# Side-chain swaps in a nanobody against a Zn-ribbon motif protein

Target, a Zn-ribbon motif protein: MAKPNKKGPTKTVDICCSKCKTVLFKYRKGGKGALVKCFKERIVKDFTIEPATCPECGGVFARDTLIRGTPAFKIIGGKAIMK

Starting nanobody, numbered sequentially: QVQLVESGGGVVQTGDSLMLSCTVSGHISSIFLMGWFRQTPRKQREFVAAITWRYGREIYGNSVKGRFTVSRDNAKNMVYLRMNSLKPEDTAVYFCAVLERPAVNKIEEETMDYWGQGTQVTVSS

A model of the two together, with the target as the first chain:
């Protein structure tokens, strides 16, 4: 369950900074649940300059971590939204 | 398209301060950030400093941190580089550059969309 679905993405969504609304990632989300984490292998396009940091306002929106051994950004509550 | 015109370069002495300006015109709403780069005879074009257009986040290269300040004036469509405590090693052609709305994860010569003509800064010992 922690690993992304290998049968391909169900859809690609924009992950945006909550404060300034700039796009942080284009992401292949595997389910319909709330945005809690982004697995690095599912990031289609990374717009950040510094890891886990909004490139426009500089706000930190996630923690760099492992989830069941898989590299991921764990979203800090309310700092990033899915569009 | 945007156009960039640098000004303020010149010859100064070690320890002096100098401020460079860059005037921006054209399709300004597309700008994500503006940056300053410099090129010396011995090196590739080096990132100096950048500022994001909407939120004013400042980003500095390691060689200039603490000595240089980047700023912008959105009302005048200008970006500035104030250079303090200048050293002979700061001698270079300084370029203003623009990165349009983000599609990159690095600020490098290869990722910038538009460049100014450059202005020479020479720091005498």
């Amino acid at each position: 369950m922690a690993k992304p679905n290998k049968k391909g993405p169900t859809k690609t969504v924009d992950i945006c900074c909550s404060k300034c609304k700039t796009v942080l990632f284009k992401y292949r989300k595997g389910g319909k649940g709330a945005l809690v984490k982004c697995f690095k292998e599912r990031i289609v396009k990374d717009f950040t300059i510094e890891p886990a940091t909004c490139p426009e306002c500089g706000g930190v929106f996630a923690r760099d971590t492992l989830i069941r051994g898989t590299p991921a950004f764990k979203i800090i509550g309310g700092k990033a939204i899915m569009k | 398209q945007v156009q960039l015109v640098e000004s303020g370069g010149g010859v100064v002495q070690t320890g002096d301060s100098l401020m460079l300006s860059c005037t921006v015109s054209g399709h300004i709403s597309s700008i994500f950030l503006m940056g300053w780069f410099r090129q010396t005879p011995r090196k590739q074009r080096e990132f100096v400093a950048a500022i994001t257009w909407r939120y004013g986040r400042e980003i500095y290269g390691n060689s200039v941190k603490g000595r240089f300040t980047v700023s912008r004036d959105n009302a005048k469509n200008m970006v500035y580089l104030r250079m303090n405590s200048l050293k002979p090693e700061d001698t270079a052609v300084y370029f203003c550059a623009v990165l349009e709305r983000p599609a990159v994860n690095k600020i490098e010569e290869e990722t910038m969309d538009y460049w100014g003509q450059g202005t020479q800064v020479t720091v005498s010992s």

All structures and binding effects described here are computed; none are measured.

## 1. R54Y and R101L

Incorporating R54Y (CDR2) and R101L (CDR3) is predicted to reduce affinity relative to the starting nanobody, which remains the incumbent. Both swaps remove a positive charge, but neither design has a reliably modelled complex, so contacts cannot explain the loss.

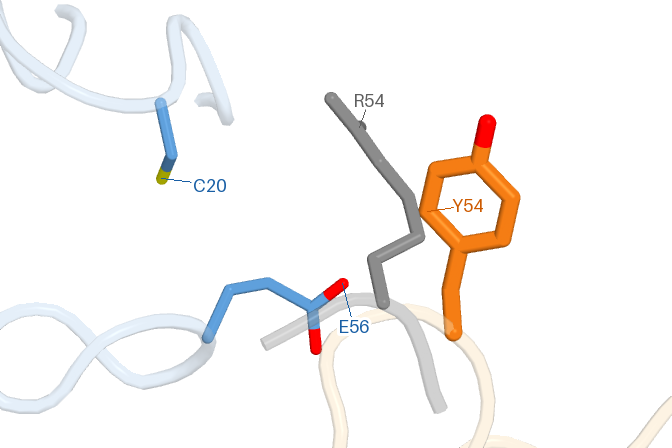
R54Y near target Cys20 and Glu56, with the old side chain gray, the new one orange and target residues blue. The close-ups each come from a single predicted structure, whose polar contacts are dashed; some don't hold up in repeat predictions, and the text doesn't count them.

## 2. Y55H and P102V

Predicted summary for Y55H (CDR2) and P102V (CDR3): a neutral change. A smaller aromatic ring and the loss of proline's backbone constraint leave the binding mode unresolved. Neither swap is kept.

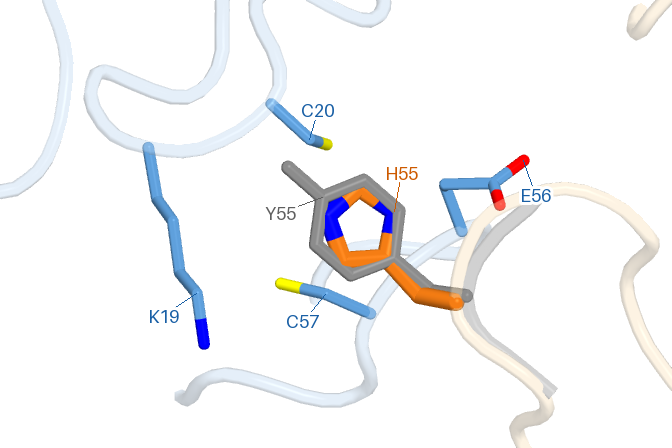
Y55H with target Lys19, Cys20, Glu56 and Cys57.

## 3. F32Y and Y55W

With F32Y (CDR1) and Y55W in place, the target is predicted to be engaged about as well as by the incumbent. Enlarging these aromatic side chains yields no dependable pose, and the incumbent stands.

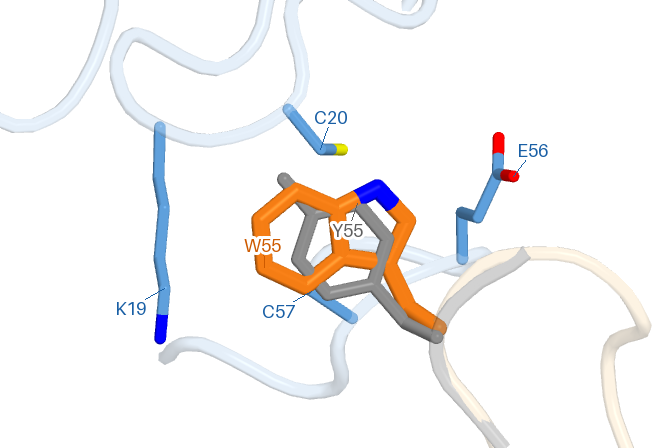
Y55W with target Lys19, Cys20, Glu56 and Cys57.

## 4. Y55D and R101Q

For Y55D with R101Q, predicted binding worsens, and both are dropped. The pair makes the binder more negative, but its placement is too uncertain to implicate charge.

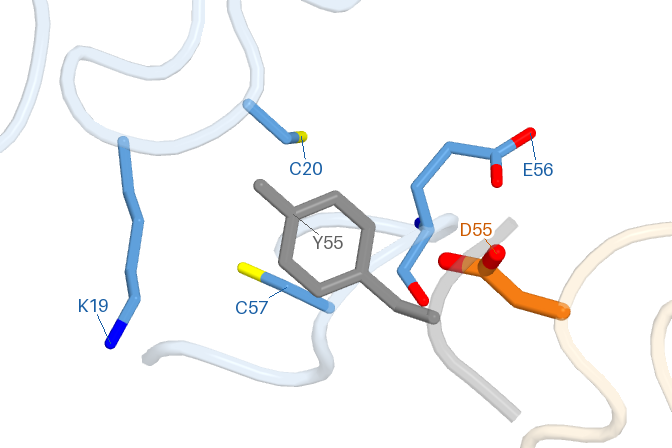
Y55D with target Lys19, Cys20, Glu56 and Cys57.

## 5. T52S and R54I

Computed against the incumbent, T52S with R54I is negative for binding. CDR2 loses a methyl group and trades a charge for a branched hydrocarbon. No trustworthy interface emerges to explain the decline, and neither swap stays.

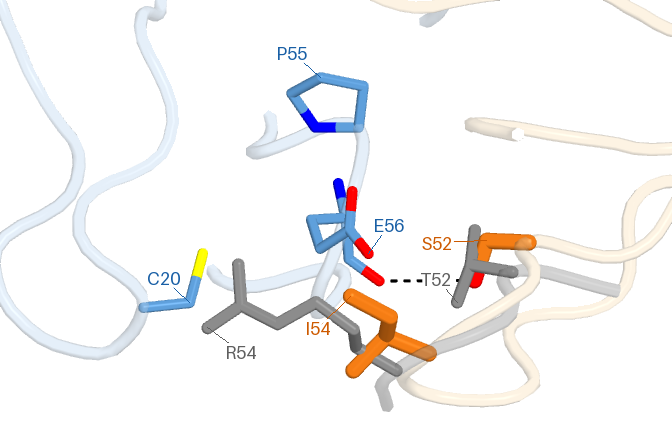
T52S and R54I with target Cys20, Pro55 and Glu56.

## 6. I59E and A103K

The binder with I59E (CDR2) and A103K (CDR3) is a weaker predicted hit than the incumbent and is set aside. Both nonpolar side chains become charged, with no settled pose to show what they face.

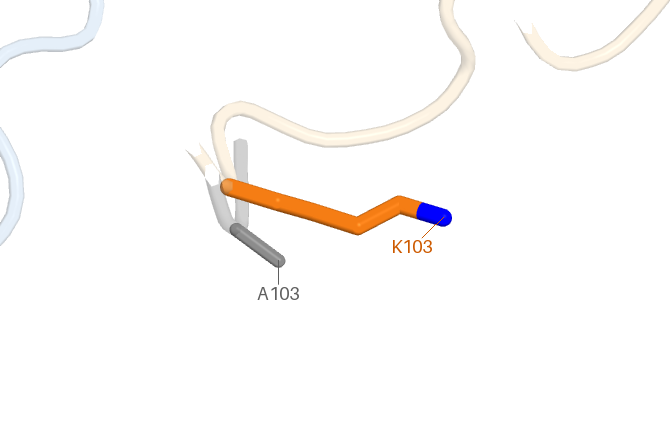
A103K, with the old binder laid onto the new pose and no target residue close enough to draw.

## 7. Y55R and N105Y

Incorporating Y55R and N105Y is expected to lower affinity. CDR2 gains a positive charge and CDR3 a ring, but the docking stays ambiguous and the cause unknown. The starting sequence is retained.

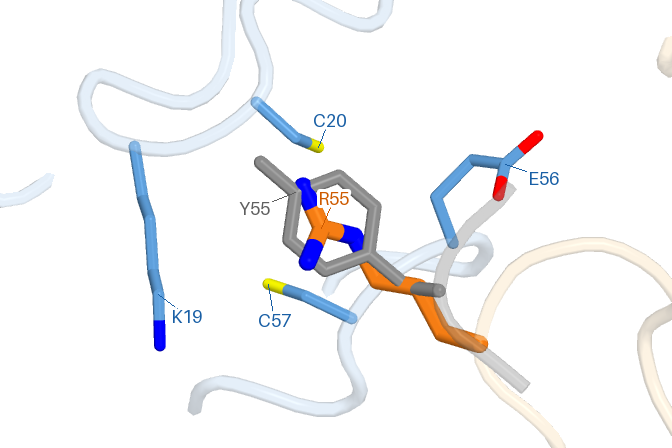
Y55R with target Lys19, Cys20, Glu56 and Cys57.

## 8. R57H and A103P

Predicted summary for R57H (CDR2) and A103P (CDR3): a large improvement, making this design the incumbent. A well-defined complex now appears. Binder His57 hydrogen-bonds to target Glu50 and rests against Cys57 and Gly58, while binder Pro103 lies against target Phe47. These target residues all sit in loops.

Histidine offers a compact polar ring, and proline may stiffen CDR3 while supplying a nonpolar surface. Their individual contributions cannot be separated.

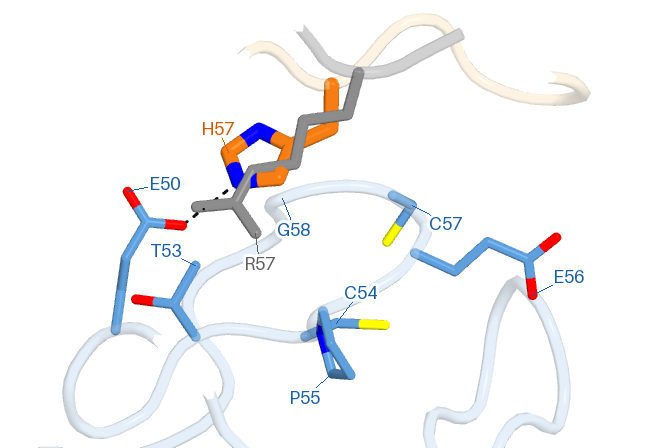
R57H with target Glu50 and the stretch from Thr53 to Gly58.

## 9. R54K and V104K

With R54K and V104K in place, modelled engagement is far worse than the incumbent's, and both are discarded. Binder Lys54 lies closer against target Glu56 than the arginine did. In CDR3, however, Val104 covered target Ile49, whereas Lys104 only grazes Asp46, Phe47 and Thr48. Binder Pro103 also shifts from target Phe47 to Ile49. A charged side chain may suit this hydrophobic patch poorly.

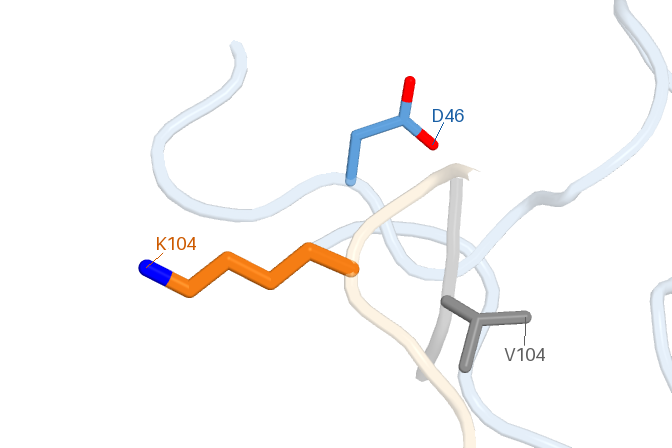
V104K with target Asp46, the old binder laid onto the new pose.

## 10. F32H and T52Y

For F32H with T52Y, predicted binding worsens sharply, so the incumbent stays. Binder Phe32 and Thr52 both lay against target Glu56, with Thr52 hydrogen-bonding to its backbone. The variant cannot be placed reliably. Tyrosine may be too large for threonine's niche, though the more polar His32 could also contribute.

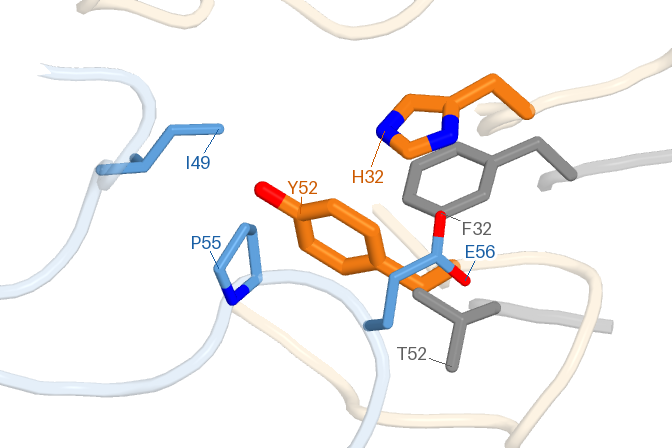
T52Y and F32H with target Ile49, Pro55 and Glu56.

## 11. T52D and Y55F

Computed against the incumbent, T52D with Y55F is strongly negative for binding and is not kept. The defined pose disappears, including binder Tyr55's contacts with target Lys19, Cys20, Glu56 and Cys57. Phenylalanine preserves the ring, so Asp52 is the likelier cause: it would bring negative charge beside target Glu56 and cannot ordinarily donate threonine's hydrogen bond.

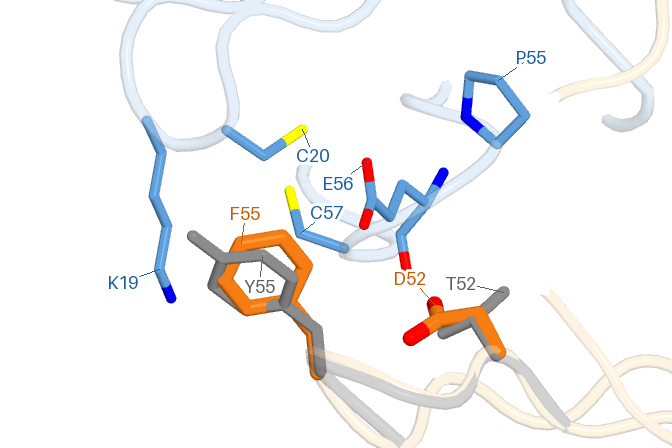
Y55F and T52D laid onto the earlier pose, with target Lys19, Cys20 and Pro55 to Cys57.

## 12. Y55S and P102L

The binder with Y55S and P102L is a stronger predicted hit and becomes the incumbent. Binder Ser55 gives up tyrosine's contacts with target Lys19 and Cys20 but hydrogen-bonds to Glu56 through both backbone and side chain. Binder Leu102 nestles against target Phe47 and Pro55, where proline only skimmed Thr22.

Binder Arg54 also gains a salt bridge to target Glu56 and a hydrogen bond to Thr22, although binder Val104 leaves target Ile49. Polar pairing and hydrophobic burial may both help.

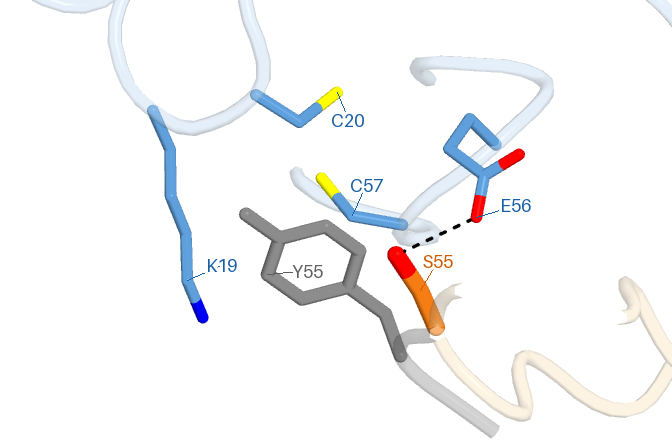
Y55S with target Lys19, Cys20, Glu56 and Cys57.

## 13. S55T and I59Y

Incorporating S55T and I59Y is predicted to leave affinity about the same, and neither is adopted here. Binder Thr55 keeps serine's bonds and adds one to the backbone of target Glu56. Binder Tyr59 retains isoleucine's contacts with target Ile49 and Glu50 while hydrogen-bonding to the Pro55 backbone. Binder Arg54 loses its salt bridge, which may offset these additions.

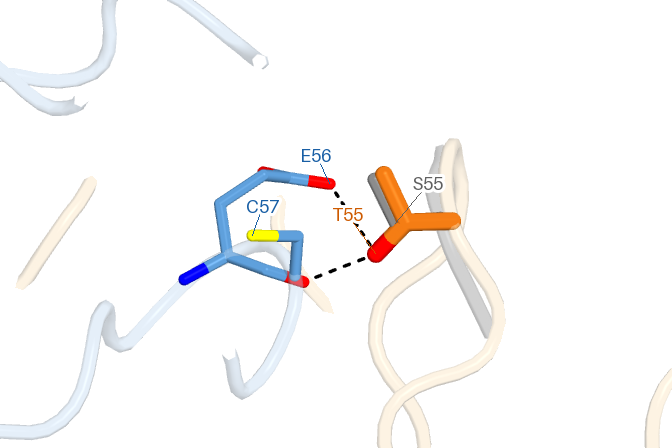
S55T with target Glu56 and Cys57.

## 14. H57R and P103A

Predicted summary for H57R and P103A: a large setback, so both reversions are dropped. Binder Arg57 replaces histidine's hydrogen bond to target Glu50 with a salt bridge and bonds to the Cys54 and Pro55 backbones. Binder Ala103 trades proline's light touch on target Phe47 for a backbone hydrogen bond to Lys45, in a strand.

Elsewhere, binder Arg54 loses its salt bridge and Ile59 leaves target Glu50. Those losses, or greater flexibility, may outweigh the new bonds.

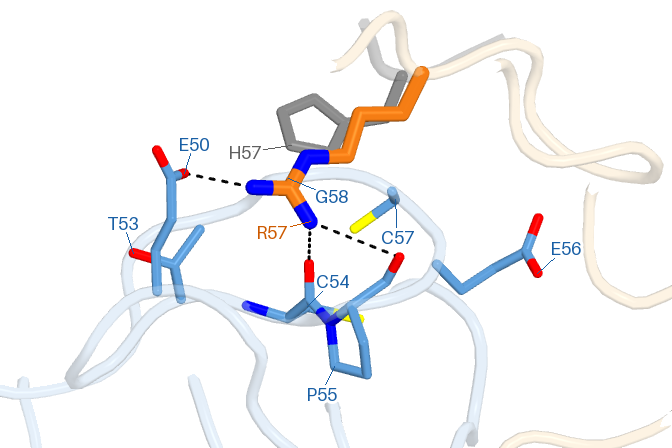
H57R with target Glu50 and the stretch from Thr53 to Gly58.

## 15. R54L and L102W

With R54L and L102W in place, modelled engagement is far worse than the incumbent's, and no credible pose remains. Leucine cannot reproduce binder Arg54's bonds to target Cys20, Thr22 and Glu56, and tryptophan may overfill Leu102's space beside target Phe47 and Pro55. Neither swap is kept.

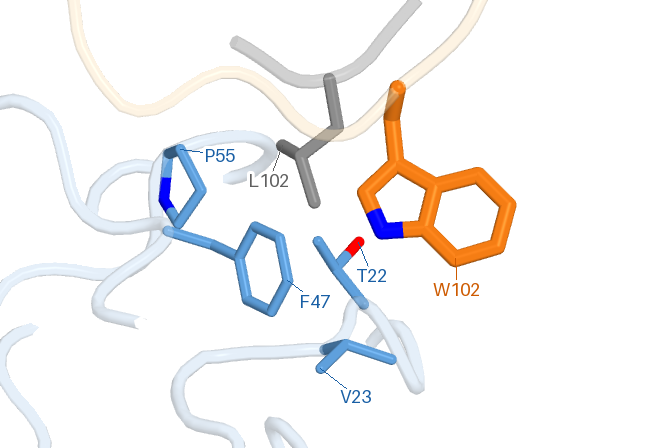
L102W with target Thr22, Val23, Phe47 and Pro55.

## 16. I59Y and N105K

For I59Y with N105K, predicted binding improves, and both enter the incumbent. Binder Tyr59 again adds a hydrogen bond to the backbone of target Pro55 while staying against Ile49 and Glu50. Binder Lys105 merely brushes target Ile49; asparagine also brushed Asp46 and Thr48.

CDR3 fits more closely, with binder Leu102 and Val104 gaining target Ile49 and Pro103 gaining Lys45. Because I59Y was neutral alongside S55T, its benefit may depend on the accompanying swap.

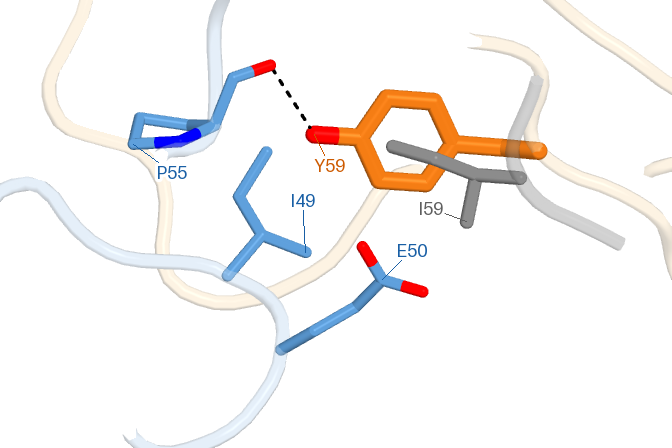
I59Y with target Ile49, Glu50 and Pro55.

## 17. T52N and Y59R

Computed against the incumbent, T52N with Y59R is strongly negative for binding, and both are discarded. The pose becomes uncertain. Asparagine may fit target Glu56 less well than threonine, and arginine lacks the ring that lay against target Ile49 and Glu50.

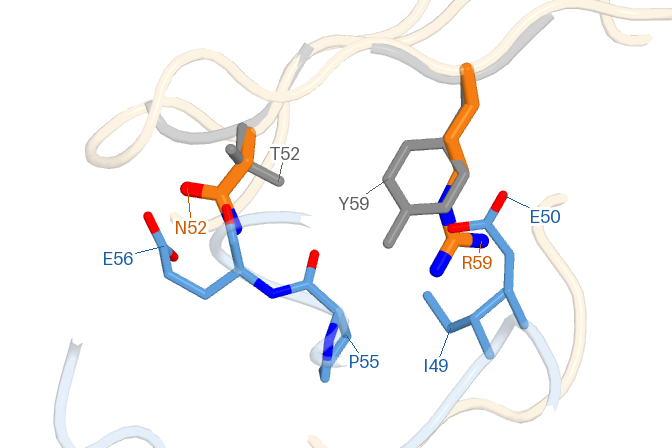
Y59R and T52N laid onto the earlier pose, with target Ile49, Glu50, Pro55 and Glu56.

## 18. H57Y and P103F

The binder with H57Y and P103F is a much weaker predicted hit, leaving the incumbent unchanged. Binder Tyr57 preserves histidine's contacts, and binder Lys105 gains a salt bridge to target Asp46. However, binder Phe103 exchanges proline's close fit against target Lys45 and Phe47 for a backbone hydrogen bond to Lys45, and binder Val104 leaves target Ile49. As in design 14, losing proline may unsettle CDR3, although binder position 57 changes in both.

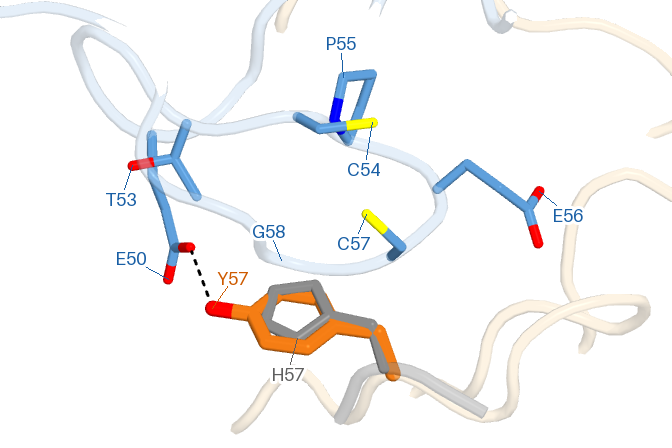
H57Y with target Glu50 and the stretch from Thr53 to Gly58.

## 19. T52N and Y59F

Incorporating T52N and Y59F is predicted to reduce affinity greatly, and neither is kept. The binding mode again becomes unresolved. Phenylalanine lacks the hydroxyl to bond with target Pro55, but isoleucine supported a pose without one. Suspicion therefore falls on T52N, shared with design 17 though never tested alone.

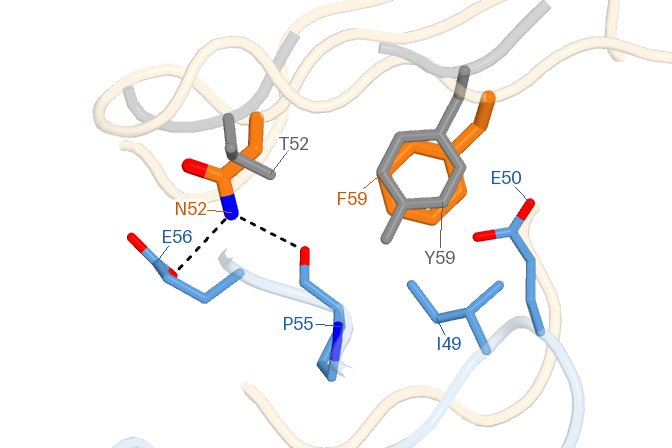
Y59F and T52N with target Ile49, Glu50, Pro55 and Glu56.

## What the predictions favor

Design 16 is the best overall, carrying Y55S, R57H, I59Y, P102L, A103P and N105K. It has a confidently modelled interface and far better predicted binding than the start.

Final nanobody: QVQLVESGGGVVQTGDSLMLSCTVSGHISSIFLMGWFRQTPRKQREFVAAITWRSGHEYYGNSVKGRFTVSRDNAKNMVYLRMNSLKPEDTAVYFCAVLERLPVKKIEEETMDYWGQGTQVTVSS

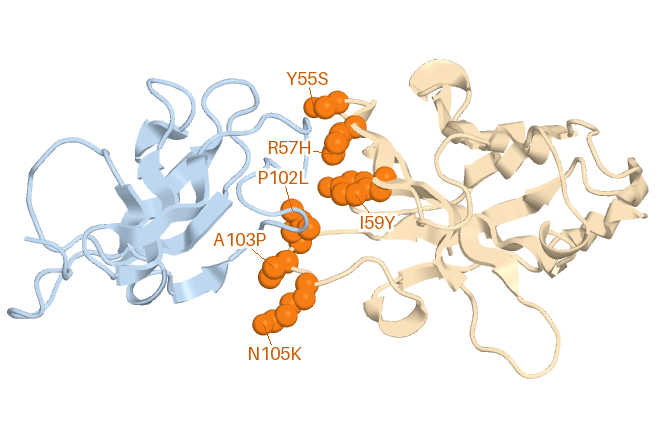
The final complex, with the target pale blue, the binder pale orange and side chains differing from the start as orange spheres.

Around target Glu56, the predictions favor a CDR2 rich in hydrogen-bond donors: Thr52 for the backbone, and Arg54 and a small hydroxyl residue at 55 for the carboxylate. Binder Phe32 lies against target Pro55 and Glu56, His57 pairs with target Glu50, and Tyr59 combines a ring against target Ile49 with a bond to Pro55.

At target Phe47 and Ile49, they favor moderately sized nonpolar side chains, supplied by binder Leu102, Pro103, Val104 and Ile107.

They disfavor replacing binder Thr52, Arg54 or the His57 and Pro103 pair, placing a charge at 104, or enlarging 102 to tryptophan. Every swap was tested with a partner, so these single-position preferences are inferences. Extra hydrogen bonds or salt bridges do not ensure better predicted binding when existing contacts are lost.